# An antibody Fv against the anti-sigma F factor antagonist

An aspartate, followed by two serines at the start of a helix, marks this site on the anti-sigma F factor antagonist of Bacillota. Around it lie leucines and scattered charged side chains.

Target sequence: MLLETEKVDNSLIVKIKGELDLLTAETFRNLVERAITAEKAQHLILDLEHVDFIDSSGLGVILGRYRRIREQGGNMAIVGVKPHVKRVLELAGILGIVKVYHQTEQALQEVN

Starting Fv: VH: QVQLQQSGAEVKKPGESLKISCEASGYTSTRYLIGWVRQMPGKGLEWMGIINLYKSAKRYSPPFQGQVTITADRSITTAYLEWSSLKASDTAMYYCARRLRKKSLDGFDPWGQGTLVTVSS VL: DIQMTQSPDSLAVSLGERATINCESSQTDLGEKFLPKFLAWYQQKPGQPPKLLISWGSHRASGVPDRFSGSGSGTSFTLTISSLQAEDVAVYYCQQQFESPLTFGQGTRLEIK

Modelled complex:
Amino acid sequence: MLLETEKVDNSLIVKIKGELDLLTAETFRNLVERAITAEKAQHLILDLEHVDFIDSSGLGVILGRYRRIREQGGNMAIVGVKPHVKRVLELAGILGIVKVYHQTEQALQEVN
Amino acid sequence: QVQLQQSGAEVKKPGESLKISCEASGYTSTRYLIGWVRQMPGKGLEWMGIINLYKSAKRYSPPFQGQVTITADRSITTAYLEWSSLKASDTAMYYCARRLRKKSLDGFDPWGQGTLVTVSS
Amino acid sequence: DIQMTQSPDSLAVSLGERATINCESSQTDLGEKFLPKFLAWYQQKPGQPPKLLISWGSHRASGVPDRFSGSGSGTSFTLTISSLQAEDVAVYYCQQQFESPLTFGQGTRLEIK
């Protein structure tokens, strides 16, 4: 798993490459939390364009980041999901609470 | 079809080292995660940790962090559980099991047959 | 860590009758609509390794008879055996799949009455 971060205004954009699963979920959580704190970001955008696989632990850490952001009054969005990942997010009910956009620019507008 | 074959039962004394194995056959990809589970005599199941057979990545349950070492040899698709110094309280049945990763249907399937480790003076 | 508590610790059920095993999660937050999907059930017969029965809260594993079903809402989860067979004598475990460490319940022993 590779993770890149960029702050734009009050939003942290997190780009993930590879798998978000039992082995990577804790690392993802720790890196995202460190970045949110260091950049003082209010909102979170997850770019999943290059995520090939997600399991229940990956879904759990996404939900945990959602809760974390909501507790500080921020918003969270997802960008660029592959069809099979989107289906998993739908079946888990995540799309009922986190919106998915095609482009980062759209997500940046909607979280503010 | 994946099958997990574990090494045979062990009878050891406190302070001895031990390395038990779990060999996966029917393996087809880098998607195999192998978990280790302890079952002390007459007790329930305890999740110890997990490893990717092809990558170094692994996770331990907190009580087992620093108490055991989980390793793998990808050339023979085998995971290992290792103690540097056994204690009598390590007496248990140890199972390996594959983390299911098909269409996000999780859980552990299949399981190895178990390795009984007996540690007594 | 998420703790999983099963009840009862043991039960005896007559052949052909319904058996119900409960599992309760310490996790209460986002789990009301999601945790039921992050649960697995296992069967362990005497002298045998555990066997996966249910994954994703309600999906039967390959080869598992349809008399086994899983359900849940909130922090409460249920394994049901609709018509108990002799071969169902075992210890049953739930396991949460939501967050590492992937904790098991303490187990429920099922016997024929």

All structures and outcomes here are computed, and none has been tested experimentally. Numbering is sequential along each chain. Antibody residues are marked heavy or light, and each step is compared with the parent sequence, the best design so far.

## The hydrophobic rim and the light-chain loops

Step 1 combines heavy S104→Y, light W56→M and light L102→F. The original residues rest on target V88, L59 and L22, respectively. Predicted affinity weakens sharply. No reliable complex emerges, so crowding by the new rings and loss of the tryptophan surface are only possible explanations.

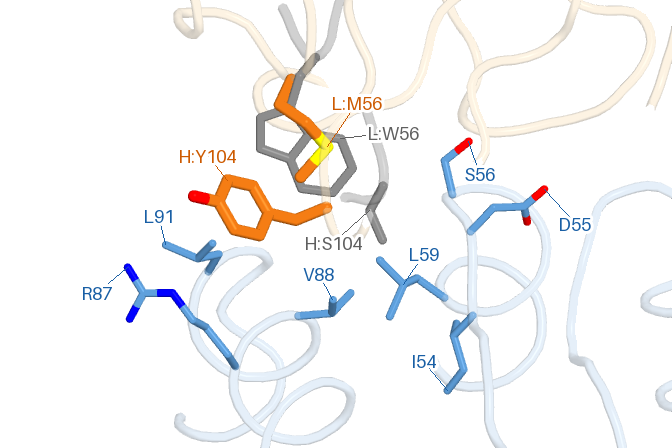
Heavy S104→Y and light W56→M near target L59, V88 and L91, with old side chains gray, new ones orange and target residues blue. Only one of the repeated predictions is pictured each time, with dashes for its possible hydrogen bonds; the text counts only contacts that most of the models share.

Step 2 makes light D29→N and light F34→L. The aspartate forms a salt bridge with target R67, and the phenylalanine covers target L63, A92, G93, I94 and I97. Predicted affinity about equals the parent's. The asparagine only grazes R67, while the leucine keeps L63, G93 and I97, perhaps enough of that patch. The parent stays.

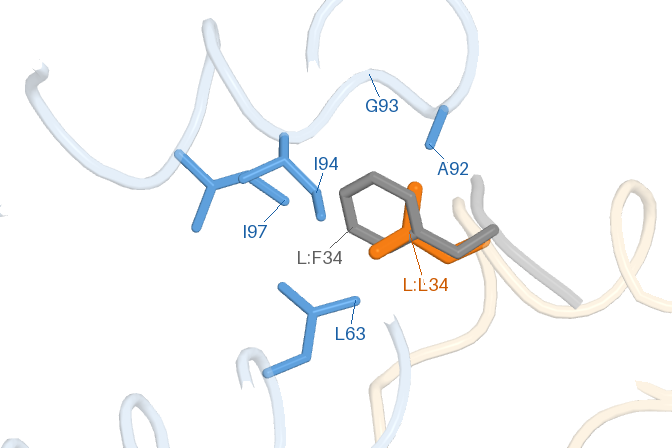
Light F34→L beside target L63, G93, I94 and I97.

Step 3 brings heavy A57→V, light F38→Y and light S100→T. The alanine brushes target L23, the serine brushes target L22, and the phenylalanine lies against target S56, L59 and L63. The variant is predicted to be a looser binder. Valine and threonine settle onto their leucines, but tyrosine loses L63. Its hydroxyl may suit this nonpolar surface poorly.

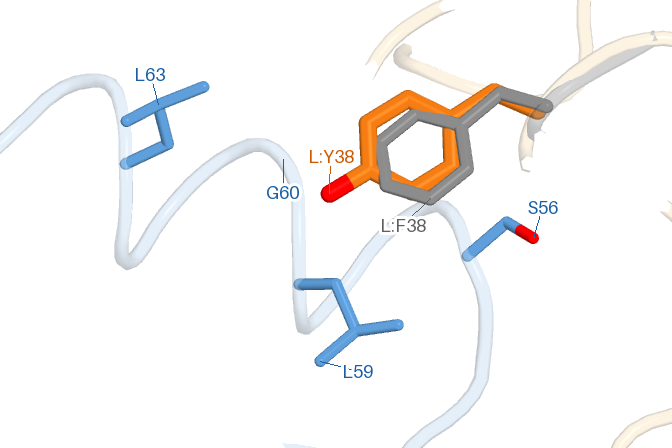
Light F38→Y with target S56, L59 and L63.

Step 4 tries heavy L33→W, light L30→P and light S100→L. Heavy L33 contacts target L23, light L30 meets target Y66 and R67, and light S100 skims target L22. Afterward, predicted affinity is much lower. The binding mode is too uncertain to read, though added bulk or a proline-distorted loop could be responsible.

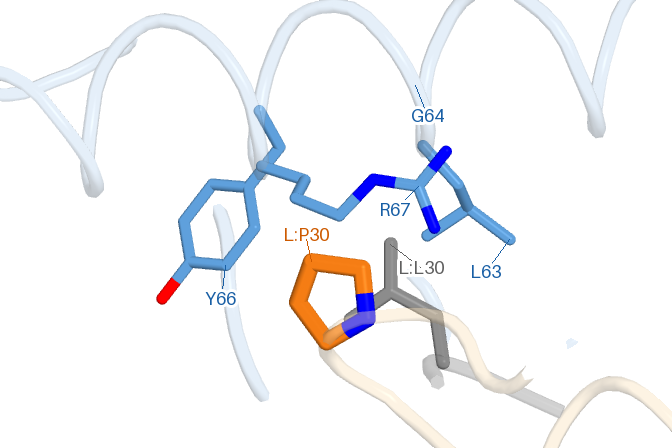
Light L30→P near target Y66 and R67.

## Charged edges and the central serines

Step 5 introduces heavy I50→Y, heavy R59→Y and light D29→Q. The isoleucine touches target L22, and the aspartate pairs with target R67. The arginine bridges to target E26 and hydrogen-bonds to T27 and the L23 backbone. With these mutations, affinity is expected to fall. Heavy Y50 keeps L22 and light Q29 hydrogen-bonds to R67, but heavy Y59 merely grazes L23. Since light D29 lost its charge in step 2 without evident cost, the arginine's polar network is the likelier loss.

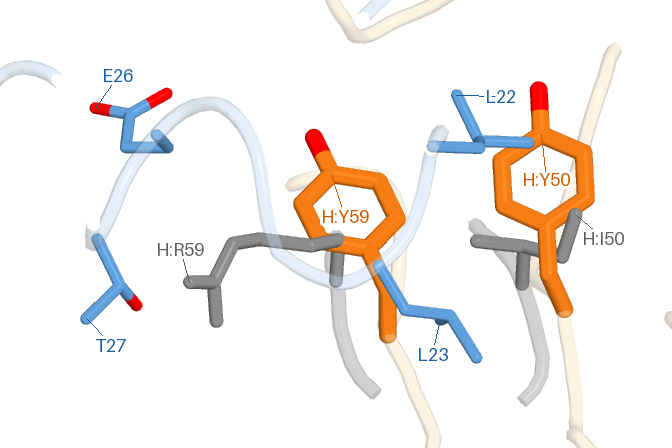
Heavy R59→Y and heavy I50→Y beside target L22, L23, E26 and T27.

Step 6 pairs heavy Y32→L with light G31→L. Neither original residue has a steady target contact. Predicted binding surpasses the parent's, and both mutations carry forward. Heavy L32 remains out of contact, light L31 just reaches target Y66 and R67, and some hydrogen bonds to target S56 disappear. These contacts do not explain the gain well.

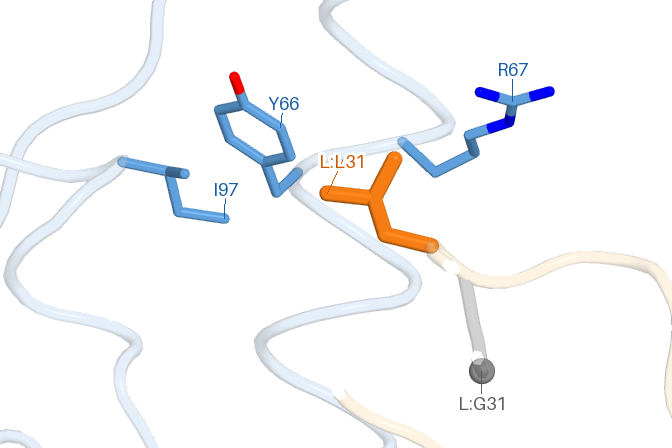
Light G31→L near target Y66 and R67, with the old binder laid onto the new pose.

Step 7 makes heavy A57→Q, heavy D106→P and light E32→A. The alanine skims target L23, the aspartate hydrogen-bonds to target S56, and the glutamate has no stable partner. Predicted affinity improves, and this becomes the parent sequence. The glutamine only brushes L23, the proline only brushes S56, and light A32 stays clear of the target. However, heavy R99 and the light Q97 backbone regain hydrogen bonds to S56. Proline may steady the third heavy-chain loop, though its contribution is not isolated.

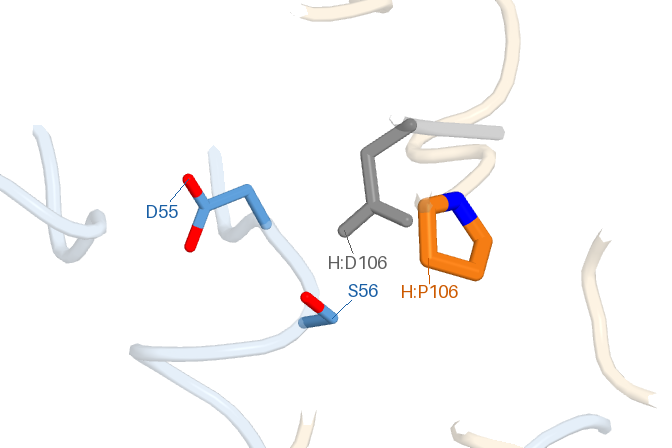
Heavy D106→P beside target D55 and S56.

Step 8 combines heavy R99→N with light Q27→E. The arginine lies on target L22, bridges to D55 and hydrogen-bonds to S56, while the glutamine grazes target R67. The modelled affinity trails the parent's. Light E27 gains a salt bridge to R67, but the short, neutral heavy N99 hardly reaches D55. A charge pair at the edge apparently cannot replace the central one.

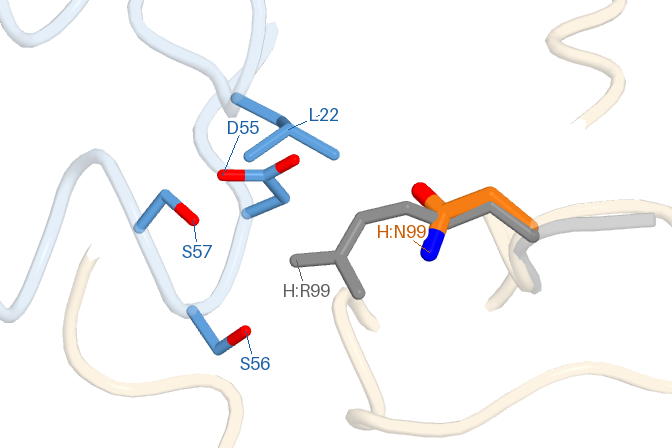
Heavy R99→N with target L22, D55, S56 and S57.

## The helix face and the leucine loop

Step 9 tries heavy Y54→G and light L31→N. The tyrosine makes no lasting contact, while the leucine now lies against target L63 and R67. The pair likely makes a looser binder, by prediction. Heavy G54 stays out of contact. The asparagine retains L63 and hydrogen-bonds to its backbone but leaves R67. Nonpolar cover may matter more here than that bond, although glycine could also loosen its own loop.

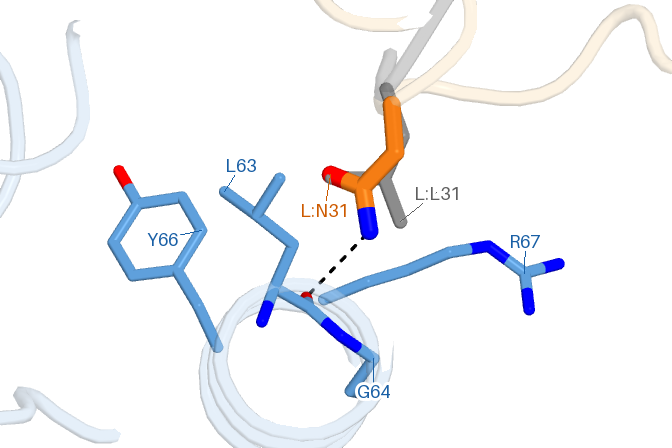
Light L31→N beside target L63 and R67.

Step 10 introduces heavy Q57→M and heavy P106→D. The glutamine brushes target L23 and the proline brushes target S56. Computed affinity is lower after the change. Methionine packs against L23 and the restored aspartate hydrogen-bonds to S56, but heavy S104 loses target V88 and the I54 backbone. This fits the idea that proline helps position the loop, without proving it.

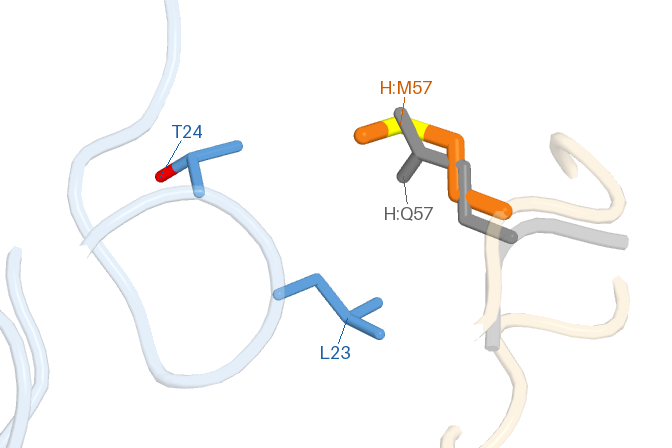
Heavy Q57→M near target L23 and T24.

Step 11 makes light L31→T, light F38→S and light S100→K. The leucine contacts target L63 and R67, the phenylalanine spans target S56, L59 and L63, and the serine skims target L22. Affinity is predicted to drop. Lysine finds a salt bridge with target E26, but threonine keeps only L63 and the new serine scarcely touches S56. Light W56 also loses target L59 and A92. Reduced hydrophobic packing probably outweighs the added charge pair.

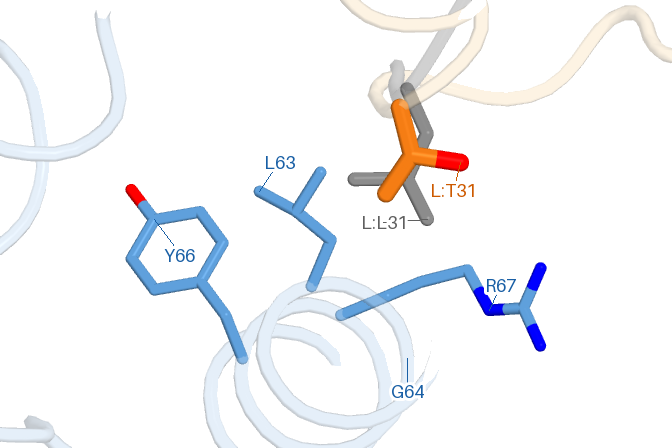
Light L31→T with target L63 and R67.

Step 12 brings heavy R31→T, heavy I50→G and light L30→F. The arginine bridges to target E19, the isoleucine rests on target L22, and the leucine meets target Y66 and R67. Modelled binding exceeds the parent's, so all three carry forward. Threonine only grazes E19 and glycine only grazes target L23. Phenylalanine keeps Y66 and R67, and heavy R99 gains a hydrogen bond to target S57. A flat ring may suit the tyrosine and arginine, or trimming the heavy chain may allow closer seating.

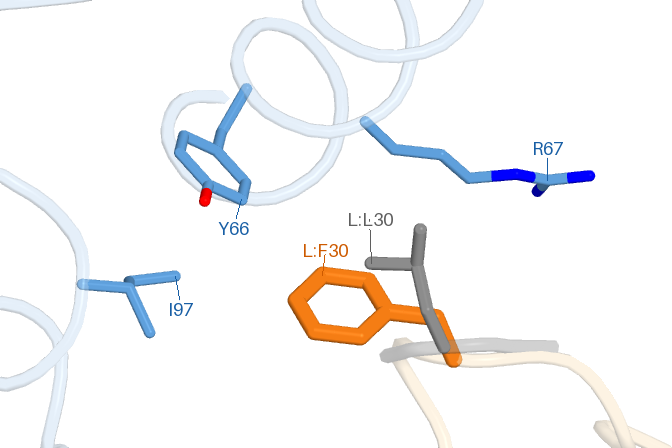
Light L30→F beside target Y66 and R67.

## Around the aspartate and its helix

Step 13 combines heavy L33→Y, light L31→R and light F38→V. Heavy L33 touches target L23, light L31 touches target L63 and R67, and light F38 covers target S56, L59 and L63. Predicted affinity weakens greatly. Tyrosine reaches both L22 and L23, but arginine keeps only L63, valine keeps only S56, and heavy R99 loses target S57. Uncovering L59, placing a positive charge near R67 and adding bulk at L23 could each contribute.

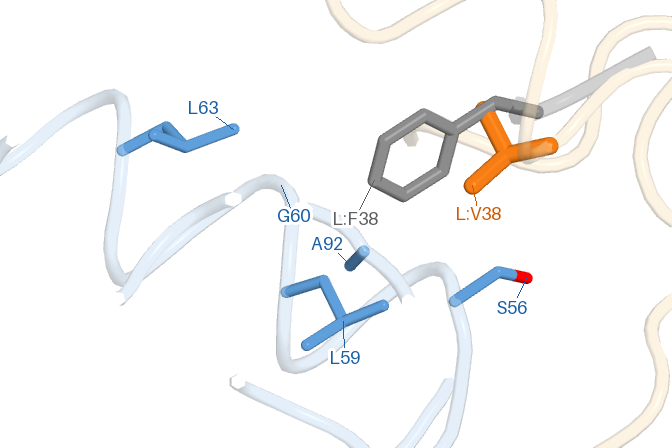
Light F38→V with target S56, L59 and L63.

Step 14 pairs heavy R99→H with heavy K103→A. The arginine bridges to target D55 and hydrogen-bonds to S56 and S57, while the lysine has no steady contact. The expected affinity falls short of the parent's. Alanine brushes target V88, and histidine rests against L22 and D55 without the salt bridge or hydrogen bonds. As with asparagine, a shorter, largely uncharged side chain seems a poor substitute.

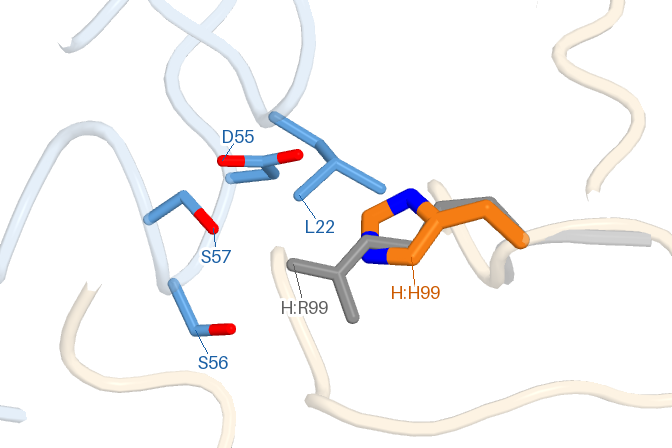
Heavy R99→H with target L22, D55, S56 and S57.

## What the site asks of a binder

The best design is the one from step 12, with a confidently modelled interface and far better predicted binding than the start. It carries heavy R31→T, Y32→L, I50→G, A57→Q and D106→P, plus light L30→F, G31→L and E32→A.

Final Fv: VH: QVQLQQSGAEVKKPGESLKISCEASGYTSTTLLIGWVRQMPGKGLEWMGGINLYKSQKRYSPPFQGQVTITADRSITTAYLEWSSLKASDTAMYYCARRLRKKSLPGFDPWGQGTLVTVSS VL: DIQMTQSPDSLAVSLGERATINCESSQTDFLAKFLPKFLAWYQQKPGQPPKLLISWGSHRASGVPDRFSGSGSGTSFTLTISSLQAEDVAVYYCQQQFESPLTFGQGTRLEIK

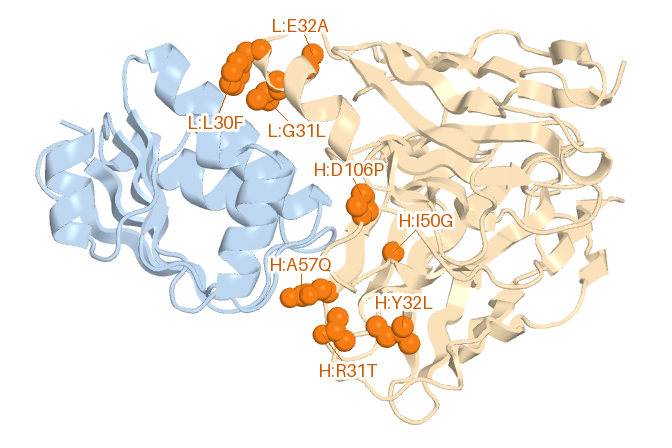
The whole final complex, with the target pale blue, the binder pale orange and side chains that differ from the start as orange spheres.

Because the mutations come in groups, individual preferences remain inferences. The predictions favor long, positive side chains facing the target's acids: heavy R99 at D55 and the adjoining serines, and heavy R59 at E26 and T27. Heavy R101 pairs with target E19 but is never varied.

On the helix face, they favor nonpolar cover: light F38 over target L59 and L63, light L31 against L63 and R67, and light F30 against Y66 and R67. Light W56 adds packing on target L59 and A92, and light position 34 appears to accept phenylalanine or leucine. Heavy L33 and light L102 meet target L23 and L22, while heavy P106 may help hold heavy S104 against target V88.

The predictions disfavor aromatic bulk at heavy 33, polar or charged residues at light 31, smaller or hydroxyl-bearing residues at light 38, and replacing heavy R99 or R59. In these designs, new salt bridges at the edge do not make up for losing central polar contacts or hydrophobic packing.